Side-chain swaps in a minibinder for a thioredoxin domain-containing protein

The target, a thioredoxin domain-containing protein from Chitinophagia: MKYLFAALLSFLFIAPINAQTTGDPSAPYLKDNKIPPFSITSVDGKEITNKQMPKYAFTCIIIFSPDCPHCEKEASDINKYAEKFKNVLFIWDSYRDMESIKKFAVKYNLVDKPNVIIGRDPNFTLPTFYRPRMTPFVALYQKGVLLKVYEQGADVFELIKIIEGK

The starting minibinder, 89 residues long: SLQMKIVVFRRAIIVYRFLSWLLRTVKNLSREDRRMFRRFMRFARRLIRRLKRIIIRELRREIRRARRRGHTNSLMRLDLELHDIRNAF

Predicted complex (target, then binder):
Amino acid sequence: MKYLFAALLSFLFIAPINAQTTGDPSAPYLKDNKIPPFSITSVDGKEITNKQMPKYAFTCIIIFSPDCPHCEKEASDINKYAEKFKNVLFIWDSYRDMESIKKFAVKYNLVDKPNVIIGRDPNFTLPTFYRPRMTPFVALYQKGVLLKVYEQGADVFELIKIIEGK
Amino acid sequence: SLQMKIVVFRRAIIVYRFLSWLLRTVKNLSREDRRMFRRFMRFARRLIRRLKRIIIRELRREIRRARRRGHTNSLMRLDLELHDIRNAF
Repeated sequence: MKYLFAALLSFLFIAPINAQTTGDPSAPYLKDNKIPPFSITSVDGKEITNKQMPKYAFTCIIIFSPDCPHCEKEASDINKYAEKFKNVLFIWDSYRDMESIKKFAVKYNLVDKPNVIIGRDPNFTLPTFYRPRMTPFVALYQKGVLLKVYEQGADVFELIKIIEGK
Repeated sequence: SLQMKIVVFRRAIIVYRFLSWLLRTVKNLSREDRRMFRRFMRFARRLIRRLKRIIIRELRREIRRARRRGHTNSLMRLDLELHDIRNAF
């Protein structure tokens, strides 16, 4: 018994020899290619879950931060080519404060779009499923099945190519 | 280092849960062995709680620093880690 106690104490304090910063290989999306259950509060104050999702050929989940320059570029590019994305449902998810999310949504013309859901996820529901290291994190689904992930934002022209079938 | 504190924190949780499982499932433990497991569980719980407070404080400091410097695209990793630590025990 005393050797068990010594072993447990040693386990606590043994330095990791090959501690490397890697992505989280246990991220749930790696083992589950379906759109996860989620709940966000939209910028208009409504709770949106999977039950309220309109059906689109493609769903593009974007985990973002309102103060992230790459997120602003992603939103700007998507807005610039909005006519190409009519068959895509965008879900913009942030854990940040609602005031900042609303300002971002207004700035990039995201509040007046039938194919855009943007809101607050204070419980980190989507970040916990995707385990992103950086924003924007983009997950593209076709008919509810994961097609591709972009860990540092998606090139808008690549998205258009995929959506148009090329 | 902050990384080492996080490693020790997570290992202490594993140890705590393992000893809790042993106390519930192994029927032939002696009275002395049970006492020793409970003692070590108290040690692990104190270590977990202390490290949780320290790690949260250090993560919040790093988040504030990153915001001041405009390093906003990597804040996701820090905020997710903070969320994980707050909810880990």

The site had two parts. The target's greasy N-terminal stretch, from Met1 to Pro16, lay against binder helices 1 and 2. A second patch, largely loops and including the target's Asp67, Tyr95, Phe124, Pro127 and Arg131 to Thr135, met binder helix 3. Each trial made swaps in the best binder so far, called the parent sequence. All structures and binding outcomes here were computed, and none was measured.

1. Modelling of Asp33 to Val with Leu75 to Ile placed the variant level with the parent sequence. Val33, in helix 2, touched the target's Met1 as the aspartate had, and Ile75, in helix 3, still only grazed the target's Tyr95. With little changed at either position, the parent stayed.

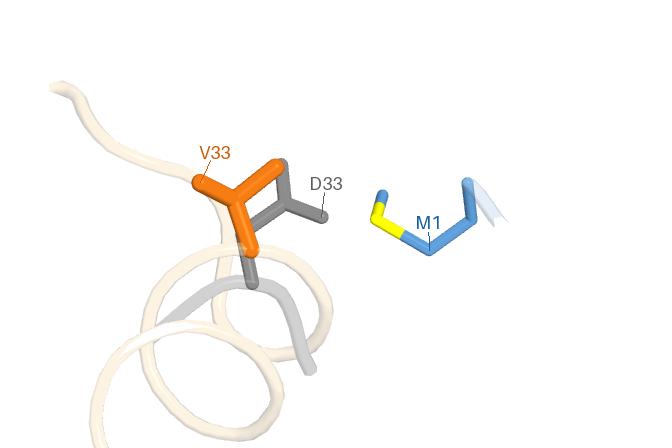
Asp33 to Val beside the target's Met1, with the old side chain gray, the new one orange and target residues blue. In every panel, a dashed line is a polar contact in that particular model; the text goes by what most predictions agree on, which may be fewer bonds.

2. The next pair, Ile14 to Met and Phe40 to Asp, was predicted to match the parent. In helix 1, Met14 gave up contact with the target's Phe11, and in helix 2, Asp40 lost the ring's packing against the target's Phe5, Leu8 and Leu9. A charge suits such greasy neighbours poorly, so the contacts did not explain the tie. Neither swap was kept.

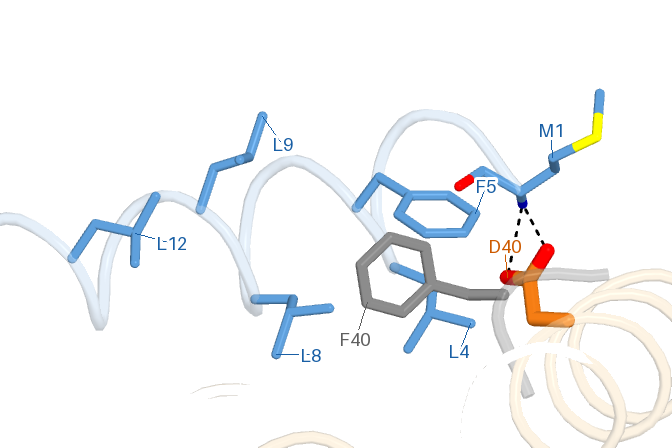
Phe40 to Asp, with the target's Phe5, Leu8 and Leu9.

3. With Leu29 to Phe and His83 to Val, the predicted interaction lost strength against the parent. Loop position 29 had no lasting target contact either way. His83, in helix 3, had rested on the target's Asn123 and Phe124, whereas the shorter valine reached only Phe124. That lost reach may have been the cost, and both swaps were dropped.

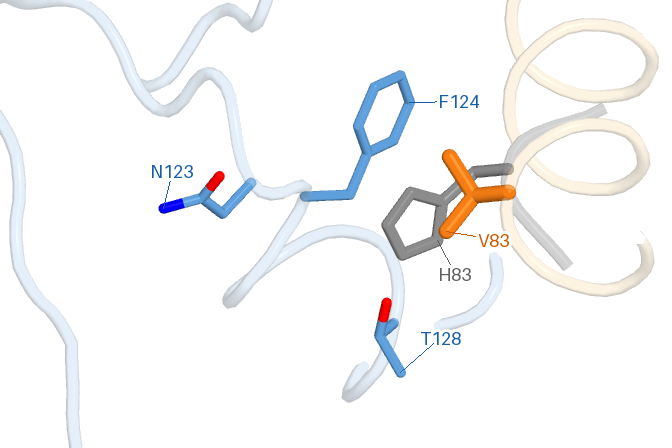
His83 to Val, with the target's Asn123 and Phe124.

4. Modelling put Phe37 to Ala with Phe40 to Met above the parent. Position 37 traded the target's Met1 and Leu4 for Phe5, while Met40 held Phe5 and Leu8 but released Leu9. The binder's Phe18 newly met the target's Leu4 and Leu8, and its Leu19 met Phe5. Removing two bulky rings from helix 2 perhaps let the target's helix settle against helix 1. Both swaps were carried forward as the new parent.

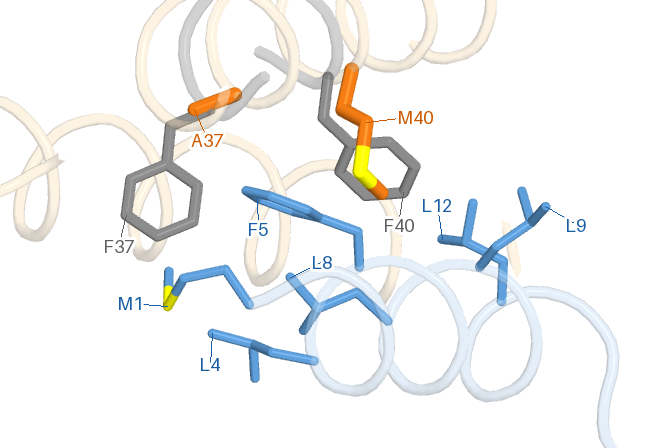
Phe37 to Ala and Phe40 to Met, with the target's Met1, Leu4, Phe5, Leu8 and Leu9.

5. Met36 to Arg and Leu80 to Gly together were predicted to fall far short of the parent, and no reliable bound arrangement emerged. Met36, in helix 2, had lain against the target's Phe5, and Leu80, in helix 3, against its Pro127 and Arg131. Arginine brings charge to a greasy contact, while glycine removes a side chain and loosens helices. Either could have done the damage, and neither was retained.

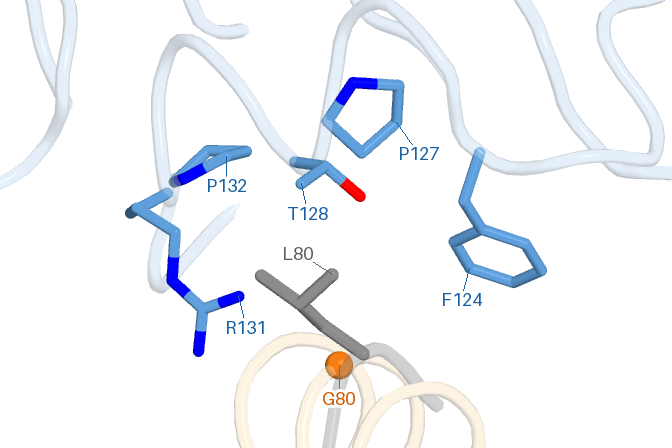
Leu80 to Gly laid onto the parent's pose, with the target's Pro127 and Arg131.

6. The computed interaction of the Asn73 to Arg, Leu80 to Asp variant was far weaker than the parent's, again without a trustworthy pose. Asn73, in helix 3, had hydrogen-bonded to the target's His70 and, backbone to backbone, to Thr135. Aspartate at 80 offered the target's Arg131 an opposite charge but little nonpolar surface for Pro127. Two discarded variants now suggested that Leu80 mattered, though neither isolated it.

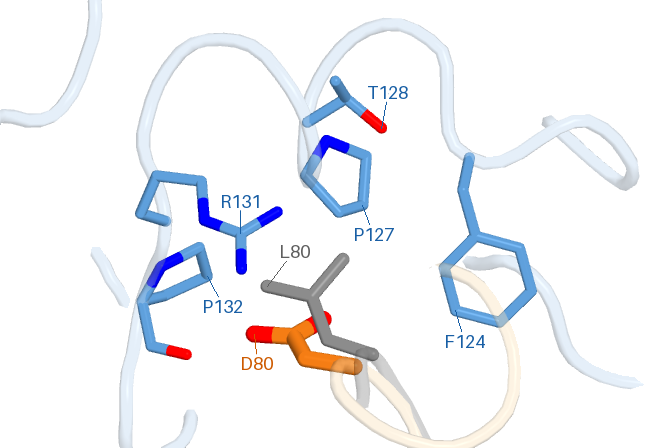
Leu80 to Asp laid onto the parent's pose, with the target's Phe124, Pro127 and Arg131.

7. Asp79 to Gln with His83 to Leu was modelled far below the parent, with the binder's placement uncertain. Both helix 3 residues had leaned on the target's Phe124. Asp79 had also hydrogen-bonded to the target's Tyr95, and His83 to the backbone of Asn123. Leucine's side chain, like valine's earlier, could not make that second bond, a plausible part of the loss. The parent stayed.

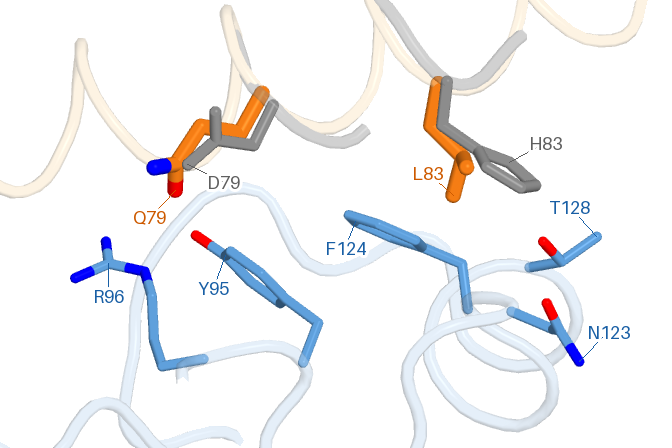
Asp79 to Gln and His83 to Leu laid onto the parent's pose, with the target's Tyr95, Asn123 and Phe124.

8. For Asp33 to Glu and Arg67 to His, the predicted standing was below the parent. Glu33 kept its contact with the target's Met1. The binder's Arg67, in helix 2, had formed a salt bridge with the target's Asp67 despite the like charge of the target's Arg96 nearby. Histidine, shorter and mostly neutral, only brushed both, which may have contributed. The pair was set aside.

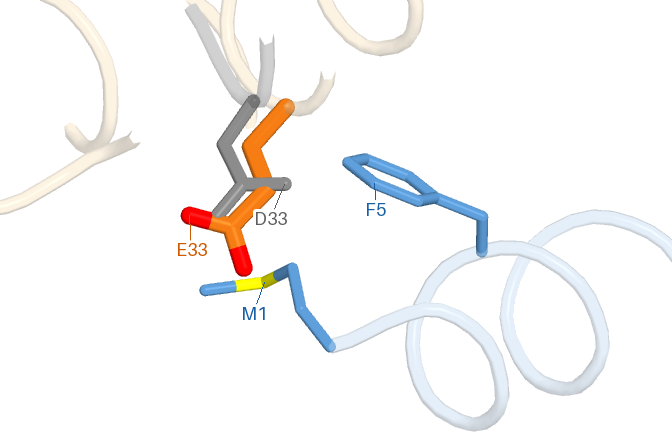
Asp33 to Glu, with the target's Met1 and Phe5.

9. With Ala12 to Leu and Asp79 to Tyr, the interaction was expected to weaken relative to the parent. In helix 1, the new leucine pressed on the target's Leu12, which alanine had hardly reached, but the binder's Val15 lost that same partner. Tyr79 lay against the target's Tyr95 and Phe124 without the old hydrogen bond. Added bulk at either position may have crowded the fit, and neither swap survived.

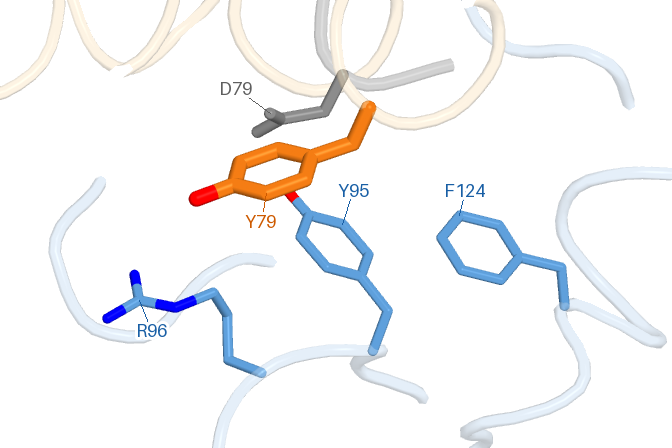
Asp79 to Tyr, with the target's Tyr95, Arg96 and Phe124.

10. Modelling placed Ala12 to Ser with Met76 to Leu alongside the parent. Serine, like alanine, just skimmed the target's Leu12. Met76, in helix 3, had nestled among the target's Tyr95, Pro127 and Pro132 to Thr135, whereas leucine touched only Pro132 and Met134. The binder's Arg67 lost its salt bridge, but new contacts from its Asn73 to the target's Met134 and Thr135 perhaps compensated. The parent stayed.

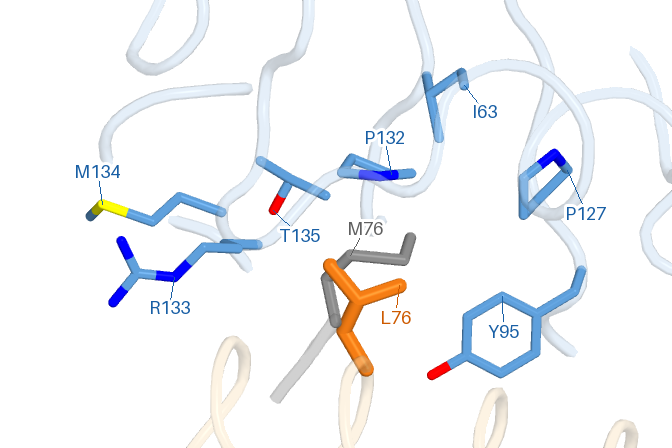
Met76 to Leu, with the target's Tyr95, Pro127, Pro132 and Met134.

11. Arg11 to Lys with Arg67 to Lys was predicted to underperform the parent. In helix 1, Lys11 reproduced arginine's hydrogen bonds to the backbone of the target's Phe11 and Ile14, and its packing on Phe11 and Leu12. Lys67 made no lasting target contact. The visible loss was thus at 67, where charge alone seemed insufficient, though Lys11 could not be cleared. Both were dropped.

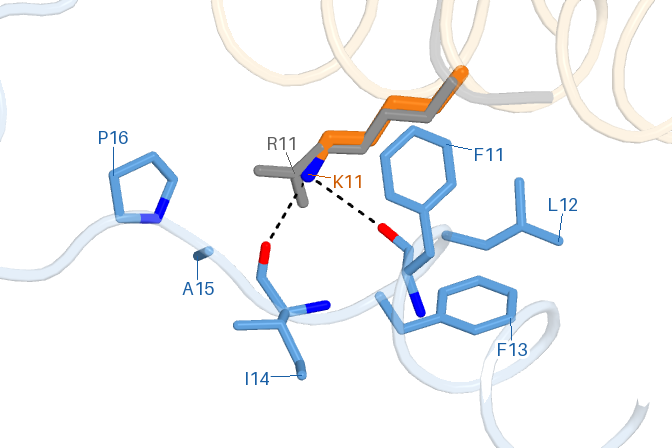
Arg11 to Lys, with the target's Phe11, Leu12 and Ile14.

12. The predicted interaction of the Arg11 to Ile, Leu75 to Trp variant lost a great deal of strength against the parent. Isoleucine's side chain could not hydrogen-bond to the target's backbone and only grazed its Leu12, while Trp75 lay against the target's Arg96. The pose shifted, and helix 1 lost contacts with the target's Leu4, Phe11 and Pro16. A missing anchor, a bulky ring or both may have been responsible, and the parent stayed.

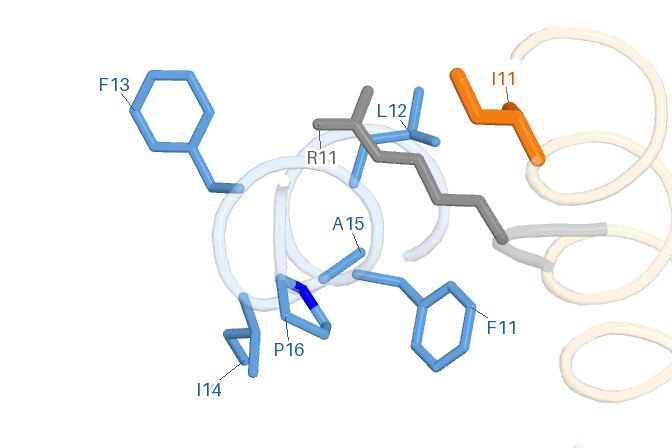
Arg11 to Ile, with the target's Phe11, Leu12 and Ile14.

13. Met76 to Leu with Asp79 to Ala was modelled as level with the parent. This time Leu76 reached the target's Tyr95, Phe124, Pro127, Pro132 and Thr135. Ala79 still touched Tyr95 and Phe124 without a hydrogen bond, suggesting that a small side chain could do without it. Neither swap was adopted here.

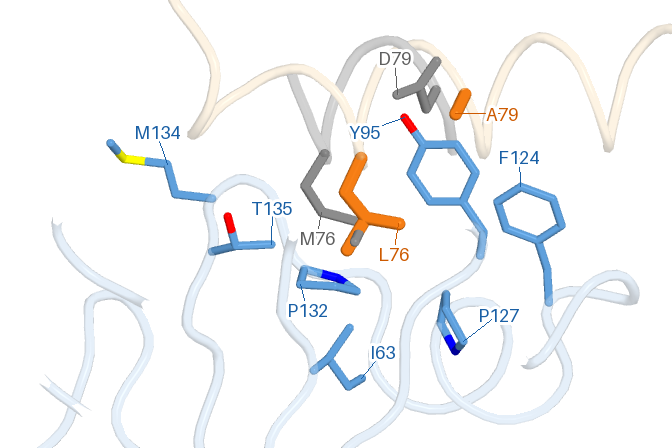
Met76 to Leu and Asp79 to Ala, with the target's Tyr95, Phe124, Pro127 and Pro132.

14. Leu75 to Asp and Asp79 to Ala together were predicted to outperform the parent. Asp75 hydrogen-bonded to the target's Tyr95, which leucine had only skimmed, while Ala79 kept the packing on Tyr95 and Phe124. In effect, the carboxylate moved one helical turn. The binder's Arg67 exchanged its salt bridge for packing on the target's Arg96, so that bridge looked dispensable. Trial 13 hinted that Ala79 was not enough, though Asp75 was never tested alone. This pair entered the parent sequence.

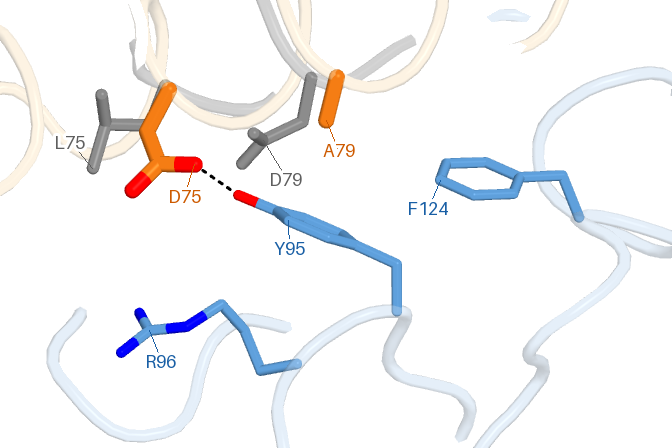
Leu75 to Asp and Asp79 to Ala, with the target's Tyr95, Arg96 and Phe124.

15. With Ala12 to Ile and Thr72 to Met, the computed interaction weakened against the new parent. Met72, in helix 3, touched the target's Asp67 and Cys68 as threonine had, but the binder's Asn73 and Met76 lost hydrogen bonds. Ile12 contacted the target's Leu12 while the binder's Val15 let go of it, echoing trial 9. Bulk at 12 again looked suspect, and both swaps were left behind.

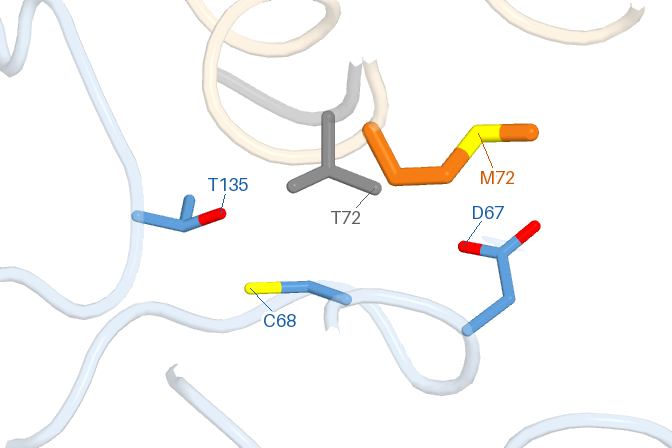
Thr72 to Met, with the target's Asp67, Cys68 and Thr135.

16. Modelling placed Met4 to Tyr with Leu47 to Lys level with the parent. Tyr4, in helix 1, kept contact with the target's Pro16 and added a hydrogen bond to the backbone of Phe13. Lys47, in helix 2, lay against that same Phe13, which leucine had only brushed. The extra contacts brought no clear predicted gain, so the parent stayed.

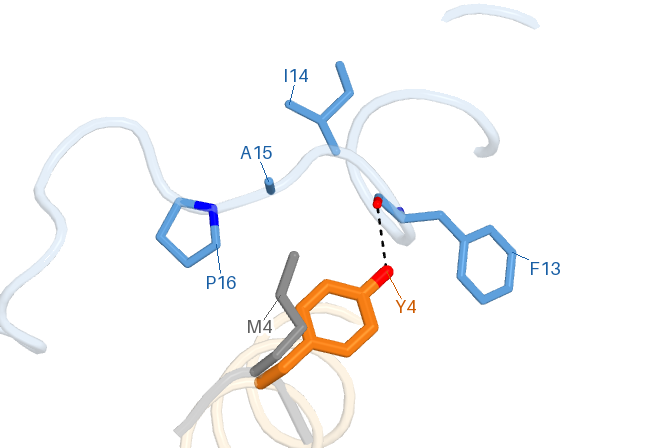
Met4 to Tyr, with the target's Phe13 and Pro16.

The best design came from trial 14 and carried Phe37 to Ala, Phe40 to Met, Leu75 to Asp and Asp79 to Ala. It was predicted to bind far better than the start, with a confidently modelled interface.

Its sequence: SLQMKIVVFRRAIIVYRFLSWLLRTVKNLSREDRRMARRMMRFARRLIRRLKRIIIRELRREIRRARRRGHTNSDMRLALELHDIRNAF

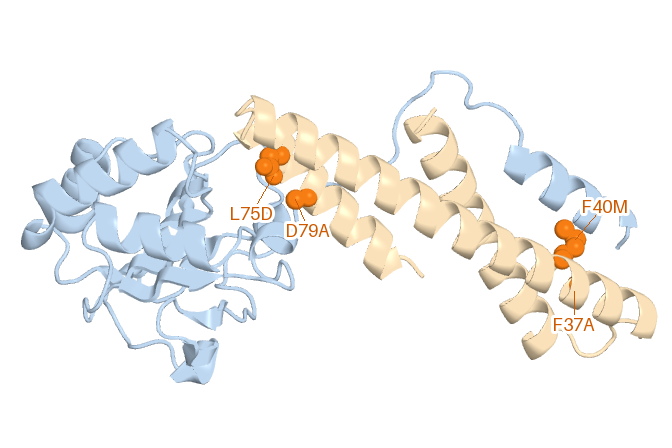
The whole final complex, with the target pale blue, the binder pale orange and the side chains that differ from the start as orange spheres.

Since swaps came in pairs, the advice for any single position remains an inference. Against the target's N-terminal helix, the predictions favored a nonpolar binder surface of Val15, Phe18, Leu19 and Met36, with alanine at 37 and methionine at 40 in place of two rings. They also favored a small residue at 12 and a long hydrogen-bond donor at 11, preferably arginine, for the target's backbone.

At the second patch, they favored binder Asp75 to bond with the target's Tyr95, a small Ala79 against Tyr95 and Phe124, and methionine or leucine at 76. Leu80 covering the target's Pro127, His83 reaching its Asn123, and arginine at 67 all looked worth keeping. The things to avoid were glycine or aspartate at 80, aliphatic replacements at 11 or 83, and added bulk at 12, 75 or 79.